# A nanobody interface on a SpoIIAA-like protein

A helical isoleucine, ringed by binder side chains, sat at the centre of the modelled site on the target, a SpoIIAA-like protein from Flavobacteriaceae. Every structure and every shift in binding described here was computed, not measured.

Target sequence: MKTLSPRKTISLKFATLYIYENYAVSSINEGVVFDTQELEQFQEVFAIYFPNKPFGLIADRENDYTVNPVCYAANNEIKNLVGMAVLCYTEANYETAKFTKPFFNKPLEGFFSFEECITWIKHLLPQ

Starting nanobody: DVQLVESGGGLVQPGGSLRLSCAASESISRGKVMAWYRQGPGEQRELVAVIFSEDTIDYADSVKGRFTISRDNAKNMVYLLMSNLRPEDTAVYYCNRNGKPPWGQGTQVTVSS

Predicted complex (target, then binder):
Amino acid sequence: MKTLSPRKTISLKFATLYIYENYAVSSINEGVVFDTQELEQFQEVFAIYFPNKPFGLIADRENDYTVNPVCYAANNEIKNLVGMAVLCYTEANYETAKFTKPFFNKPLEGFFSFEECITWIKHLLPQ
Amino acid sequence: DVQLVESGGGLVQPGGSLRLSCAASESISRGKVMAWYRQGPGEQRELVAVIFSEDTIDYADSVKGRFTISRDNAKNMVYLLMSNLRPEDTAVYYCNRNGKPPWGQGTQVTVSS
């Protein structure tokens, strides 16, 4: 579980975004098909809370959702996103993260704990 | 380029109300986030309120419960209704999409007895 209170919690129709100082955690609702419309809404939130500030994304896979692969190419256009950690709960989550890596031109790794996600993200952040 | 023009500022007594307006040169429909920022004397510019493309709204803690952001997509307008104003709300108010330049001229709000 997350041990720190987020600076902001933004509730969208399809997901909740928890905003921290230099990373965000995404919790997408069960059964969602995450496509370019959903990605655009994430991008709006990130632009407000990370304006020209390097940040990482932790994709929480507790809920089962589907990502249209075109969204990974669109994520590459977020210049200040340093990488994505996938918080995995099952071996299937982890294998999906490994399959996803070639579509994402920034660092992407799966982990089985929130602490590992944060530690890894912090190594990607400048200083 | 979207041109954003702020208006509606003025001098008001503590406890008073003002409604700020932001006119956009382009549609502020789906896919367009709009936000209000303010900069007080000697202060850094700070986010006050934001309305996202699907109408999710967030406020700075200092104004929550007193300020209301809204928009009218048909008129390309975004509003900030400010109620129960306090001297610390004195600032130049700006509307902007992403917290980055270019900034408009802003509209001055002065709360003074």

Numbering runs sequentially along each chain, without an antibody scheme. The isoleucine was target I48, covered by binder V33, L47, V50 and F52. Around it, binder S53 hydrogen-bonded to target E44, binder T56 to the backbone of target S11, and binder K100 to target N52. Binder D58 lay against target K8 and I10, forming a salt bridge with K8 and a hydrogen bond with target Y49.

Each round altered the parent sequence, meaning the best design so far. All changes were in the binder.

## Round 1: V33R, V50I, T56Y, N98M

For predicted binding, V33R, V50I, T56Y and N98M together were very harmful. Both valines had rested against target I48, and the variant could not be placed reliably. Larger side chains may have crowded that patch. The starting design remained the parent sequence.

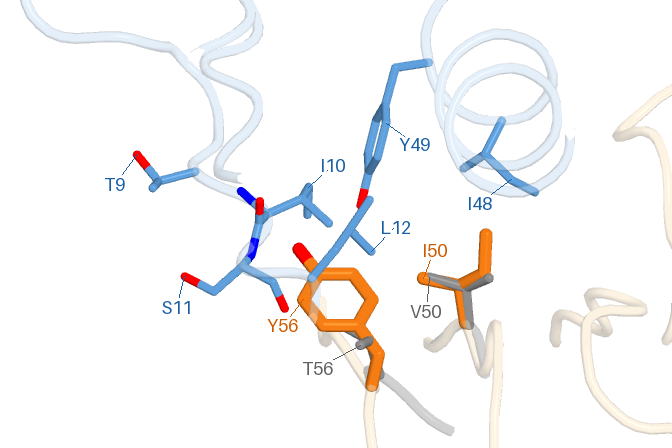
T56Y and V50I overlaid on the parent pose near target S11, L12 and I48, with old side chains gray, new ones orange and target residues blue. The close-ups each come from a single predicted structure, whose polar contacts are dashed; the discussion ignores those that don't recur across predictions.

## Round 2: F52L, S53V, D58Y, K100T

Were the binder to take on F52L, S53V, D58Y and K100T, the expected result would be a large loss of binding. No dependable pose emerged. The set removed both the CDR2 ring covering target E44, V45 and I48 and the charge paired with target K8, either plausibly costly.

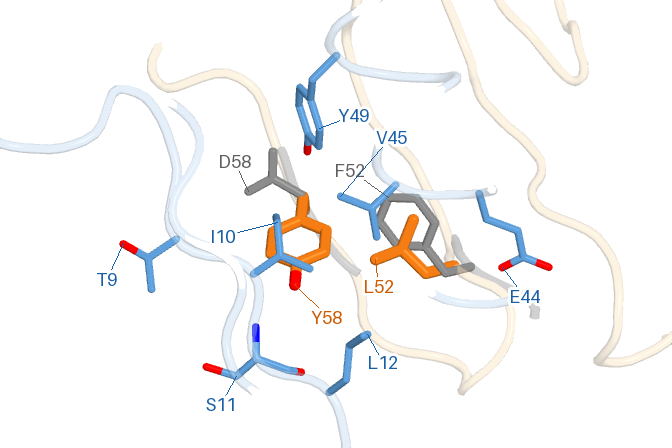
F52L and D58Y overlaid on the parent pose beside target I10, E44, V45 and Y49.

## Round 3: R30T, A35F

With R30T and A35F, the computed binding outlook was strongly negative, and the pose uncertain. In CDR1, R30 had made no steady contact, while A35 had grazed target I48. Phenylalanine perhaps needed more room than this position offered.

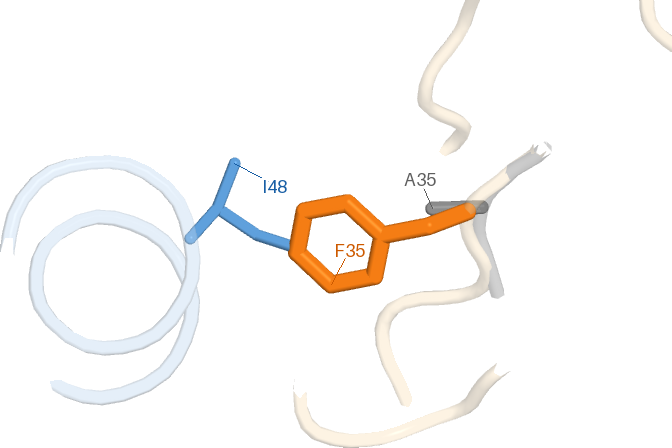
A35F overlaid on the parent pose next to target I48.

## Round 4: S53A, D58N

For S53A with D58N, binding was expected to fall sharply. Alanine lacked the hydroxyl that had bonded to target E44, and asparagine kept aspartate's shape without the charge that suited target K8. With no reliable pose, the cost of either loss remained an inference.

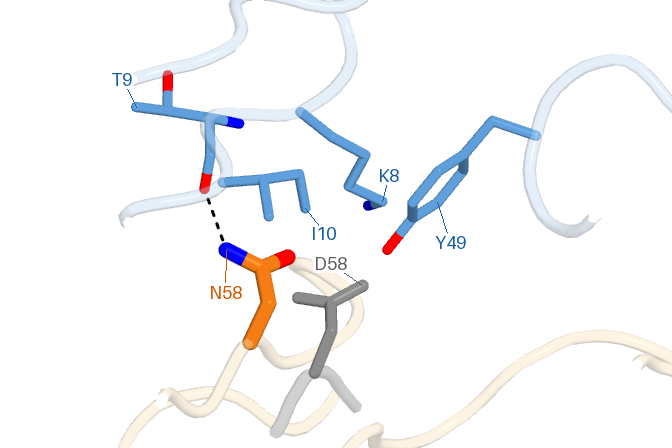
D58N beside target K8, I10 and Y49.

## Round 5: G31H, E54S, T56Y, D58V

For modelled binding, G31H, E54S, T56Y and D58V were highly damaging, leaving no credible pose. Binder G31 had lacked a steady contact, and binder E54 had leaned on target Q41. Valine could not reproduce the polar bonds of D58, and tyrosine may have been too bulky beside the target strand.

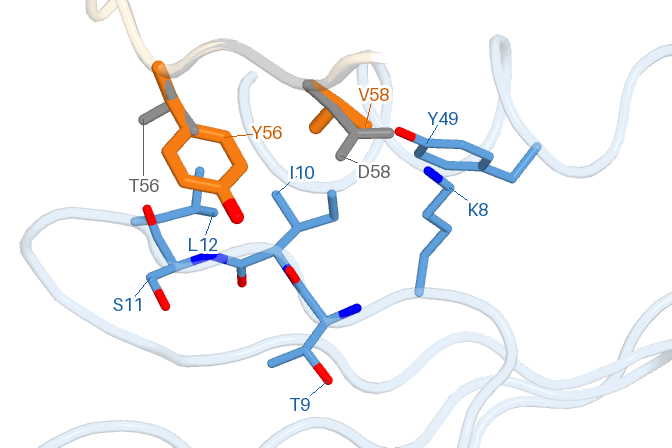
T56Y and D58V overlaid on the parent pose near target K8, S11, L12 and Y49.

## Round 6: G31R, D58E

Adopting G31R and D58E was predicted to bring a large loss of binding, and the complex was unresolved. Glutamate preserved the charge but added a carbon, which may have spoiled the fit between target K8 and Y49. The new CDR1 arginine could also have been responsible.

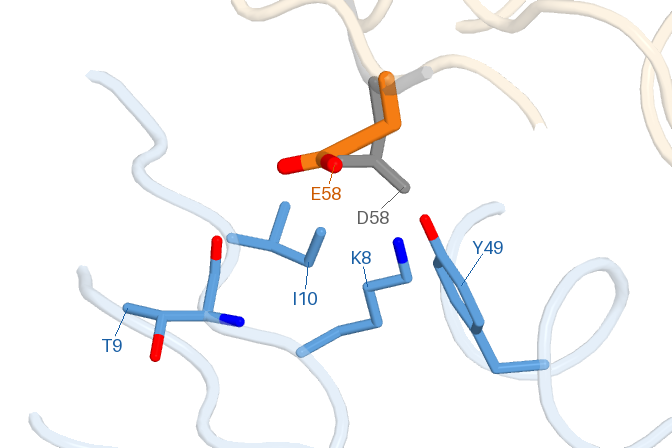
D58E with target K8, I10 and Y49.

## Round 7: F52S, T56A

The predicted outlook for F52S with T56A was strongly negative. Both changes shrank CDR2 side chains, and no trustworthy placement was found. Small, polar serine was probably a poor substitute for a ring against hydrophobic target V45 and I48.

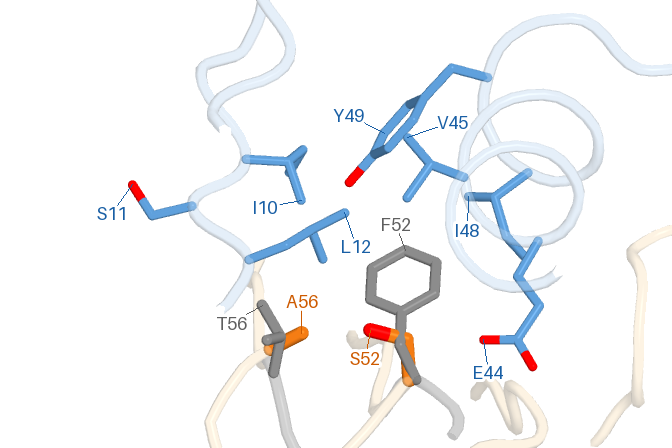
F52S and T56A overlaid on the parent pose facing target S11, E44, V45 and I48.

## Round 8: V50N, T56S, D58E, Y59R

For V50N, T56S, D58E and Y59R, binding was expected to drop steeply, with no settled pose. Asparagine brought polarity to a contact with target I48, and binder position 58 was again lengthened. Binder Y59 had bonded to target K8 through its backbone, so the role of its side chain was unclear.

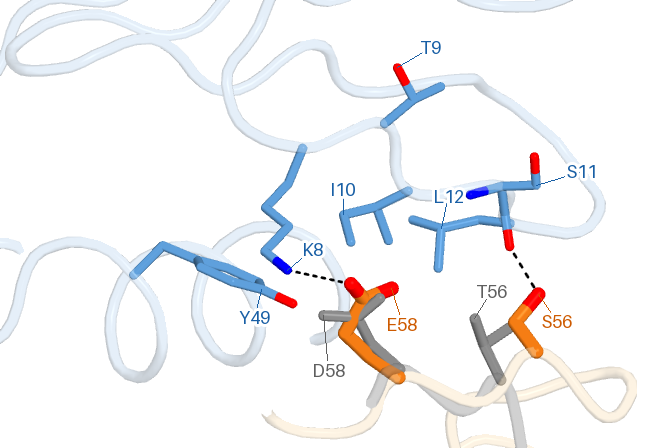
D58E and T56S alongside target K8, I10, S11 and Y49.

## Round 9: E54V, T56I

For predicted binding, E54V with T56I was harmful. Binder V54 kept the contact with target Q41, while binder I56 exchanged the hydrogen bond to target S11 for nonpolar contact with target L12. These contacts did not clearly explain the decline.

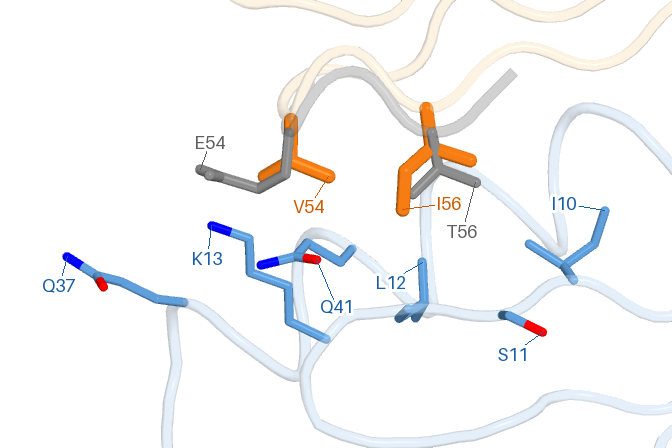
T56I and E54V near target S11, L12, K13 and Q41.

## Round 10: G31H, V33H

Taking on G31H and V33H was expected to weaken binding. Binder H31 only brushed target E44, and binder H33 met target E44 and I48 as valine had. A larger, more polar ring may have suited the isoleucine less well.

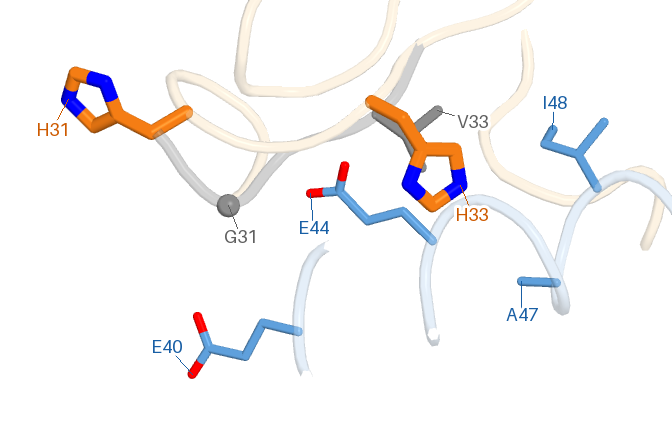
V33H and G31H opposite target E40, E44 and I48.

## Round 11: V33K, D58Q, R97Y, K100L

With V33K, D58Q, R97Y and K100L, the modelled outlook was very poor, and the binder's position indeterminate. The set introduced a charge near target I48 and removed the groups that had bonded to target K8 and N52. Any of these could have contributed.

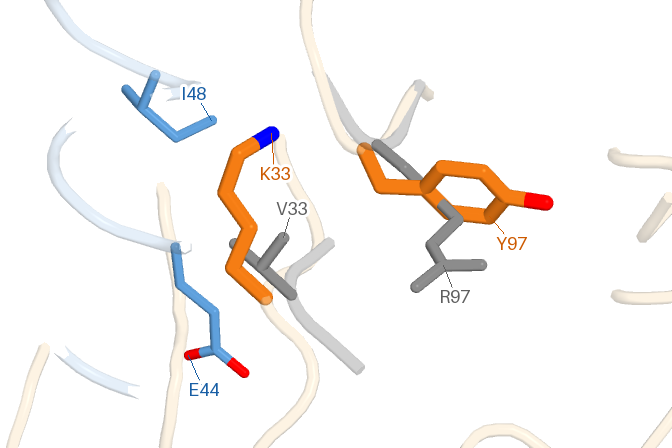
V33K and R97Y overlaid on the parent pose by target E44 and I48.

## Round 12: T56Y, N98V

For T56Y with N98V, binding was predicted to fall greatly, again without a reliable pose. In CDR3, N98 had only skimmed target A47, I48 and P51. Each variant carrying T56Y had fared badly, suggesting limited room beside target S11, although that change never came alone.

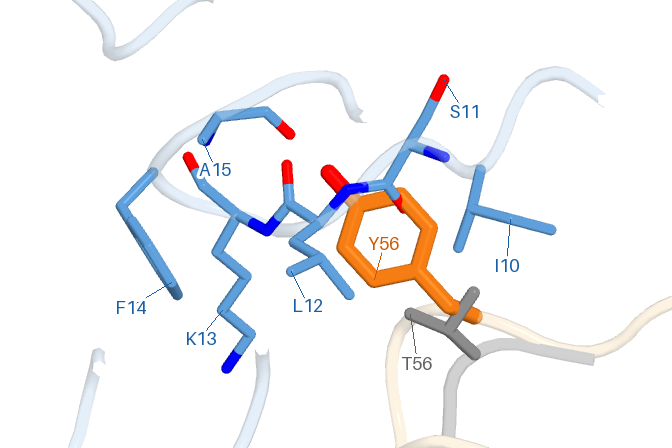
T56Y overlaid on the parent pose along target I10 to A15.

## Round 13: V33L, S53H, T56E, R97K

For computed binding, V33L, S53H, T56E and R97K were severely detrimental. No clear complex formed in the model. Histidine may have been too large for serine's place beside target E44, and glutamate ill-suited to nonpolar target L12.

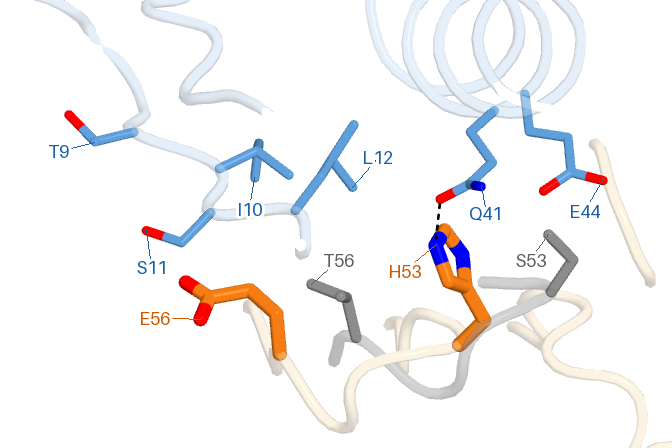
S53H and T56E near target S11, L12, Q41 and E44.

## Round 14: T56V, R97N

Were the binder to take on T56V and R97N, the predicted result would be an improvement in binding. Binder V56 gave up the hydrogen bond to target S11 and settled against target L12, while binder N97 met target I48 as lightly as arginine had.

Valine is close to threonine in size but nonpolar, a plausible match for leucine. Yet isoleucine had reached the same leucine in round 9 without a net gain, so size or the accompanying changes presumably mattered. Both T56V and R97N entered the parent sequence.

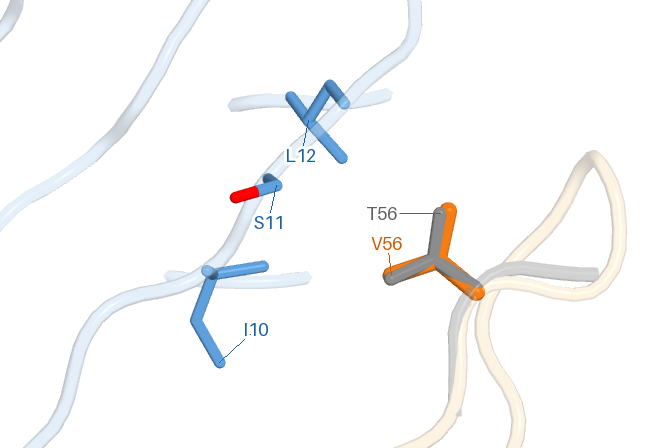
T56V beside target I10, S11 and L12.

## Round 15: S53E, D58W

Against the new parent sequence, the predicted outlook for S53E with D58W was strongly negative, and no pose was convincing. Glutamate probably repelled target E44, and tryptophan could not form the salt bridge to target K8. Neither change was kept.

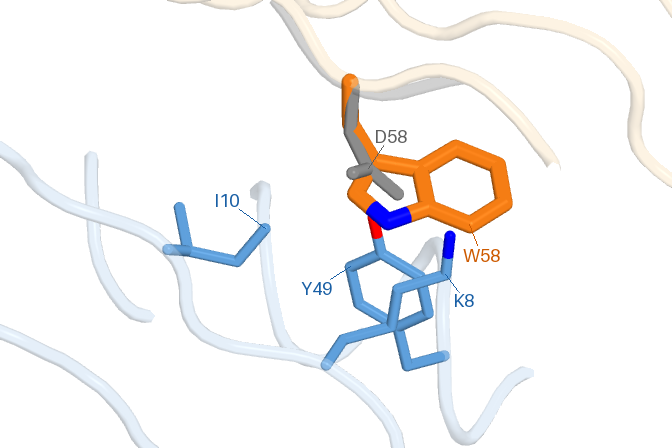
D58W overlaid on the parent pose near target K8, I10 and Y49.

## Round 16: V33A, K100T

For V33A with K100T, binding was expected to rise. Binder position 33 went from firm contact with target E44 and I48 to a faint touch on E44. Binder position 100 likewise withdrew from target P51 and only brushed target N52. Elsewhere, binder E54 regained contact with target Q41, and binder L47 lost target I48.

These mostly thinner contacts did not explain the gain, though smaller side chains may have let the binder reseat. Both changes were carried forward.

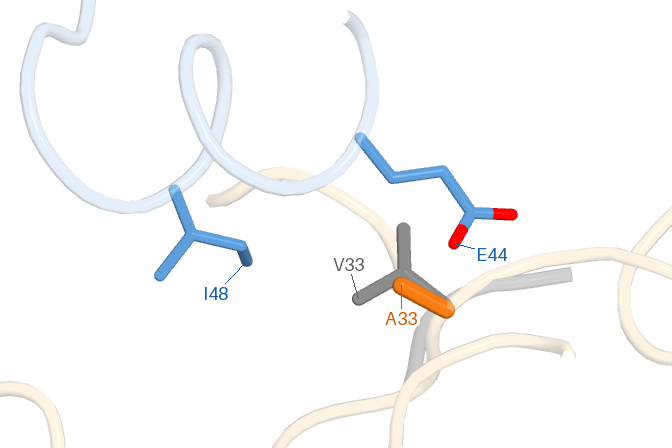
V33A facing target E44 and I48.

## Round 17: G31L, S53A, G99P, P101S

For predicted binding, G31L, S53A, G99P and P101S were beneficial, and all were kept. Where glycine had scarcely reached target E44, binder L31 lay along target Q37, E40 and Q41. Binder P99 gave a previously unengaged position contact with target A47, I48 and P51, and may have stiffened CDR3. Binder position 101 still made no steady contact.

Binder A53 surrendered serine's hydrogen bonds to target E44 and rested on target Q41, while binder K32 formed a salt bridge with E44. Binder E54 shifted from target Q41 to K13. The added surface and new charge pair plausibly outweighed the lost bonds, though no change was isolated. The tolerance of S53A here also cast suspicion on D58N in round 4.

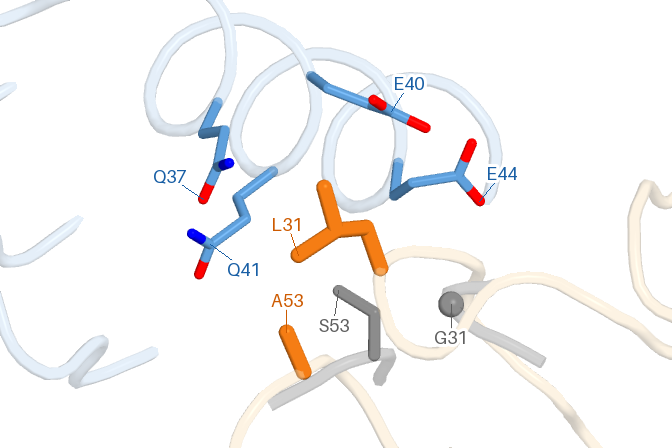
G31L and S53A along target Q37, E40, Q41 and E44.

## The resulting design

The round 17 design was the best overall, predicted to bind far better than the start, with a confidently modelled interface. It carried G31L, V33A, S53A, T56V, R97N, G99P, K100T and P101S.

Final sequence: DVQLVESGGGLVQPGGSLRLSCAASESISRLKAMAWYRQGPGEQRELVAVIFAEDVIDYADSVKGRFTISRDNAKNMVYLLMSNLRPEDTAVYYCNNNPTSPWGQGTQVTVSS

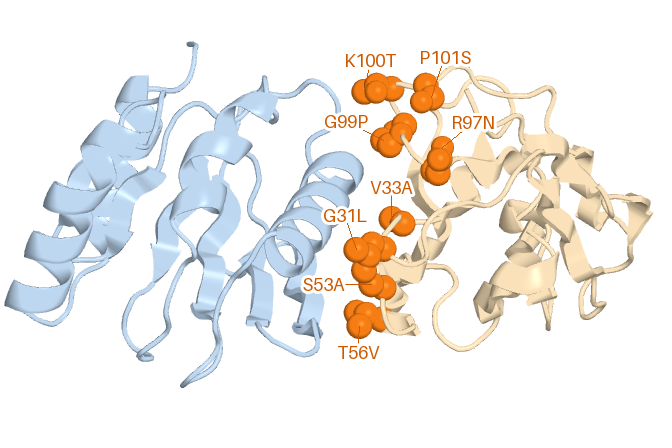
The whole final complex, with the target pale blue, the binder pale orange and side chains that differ from the start as orange spheres.

## What the predictions favored

The predictions favored a nonpolar cover for target I48, supplied in the final model by binder A33, V50, F52 and P99. Beside it, they favored aspartate at binder position 58, linking target K8 and Y49, supported by the backbone of binder Y59. Every variant replacing V50, F52 or D58 fared far worse, although always alongside other changes.

At the edges, the preferred binder had leucine at 31 against the target helix, lysine at 32 for target E44, a small residue at 53, compact valine at 56 for target L12, and threonine at 100 by target P51 and N52. As far as combined changes could show, the things to avoid were bulky or charged side chains at binder positions 33, 53 and 56, a large ring at 35, loss of the ring at 52, and even conservative replacement of D58.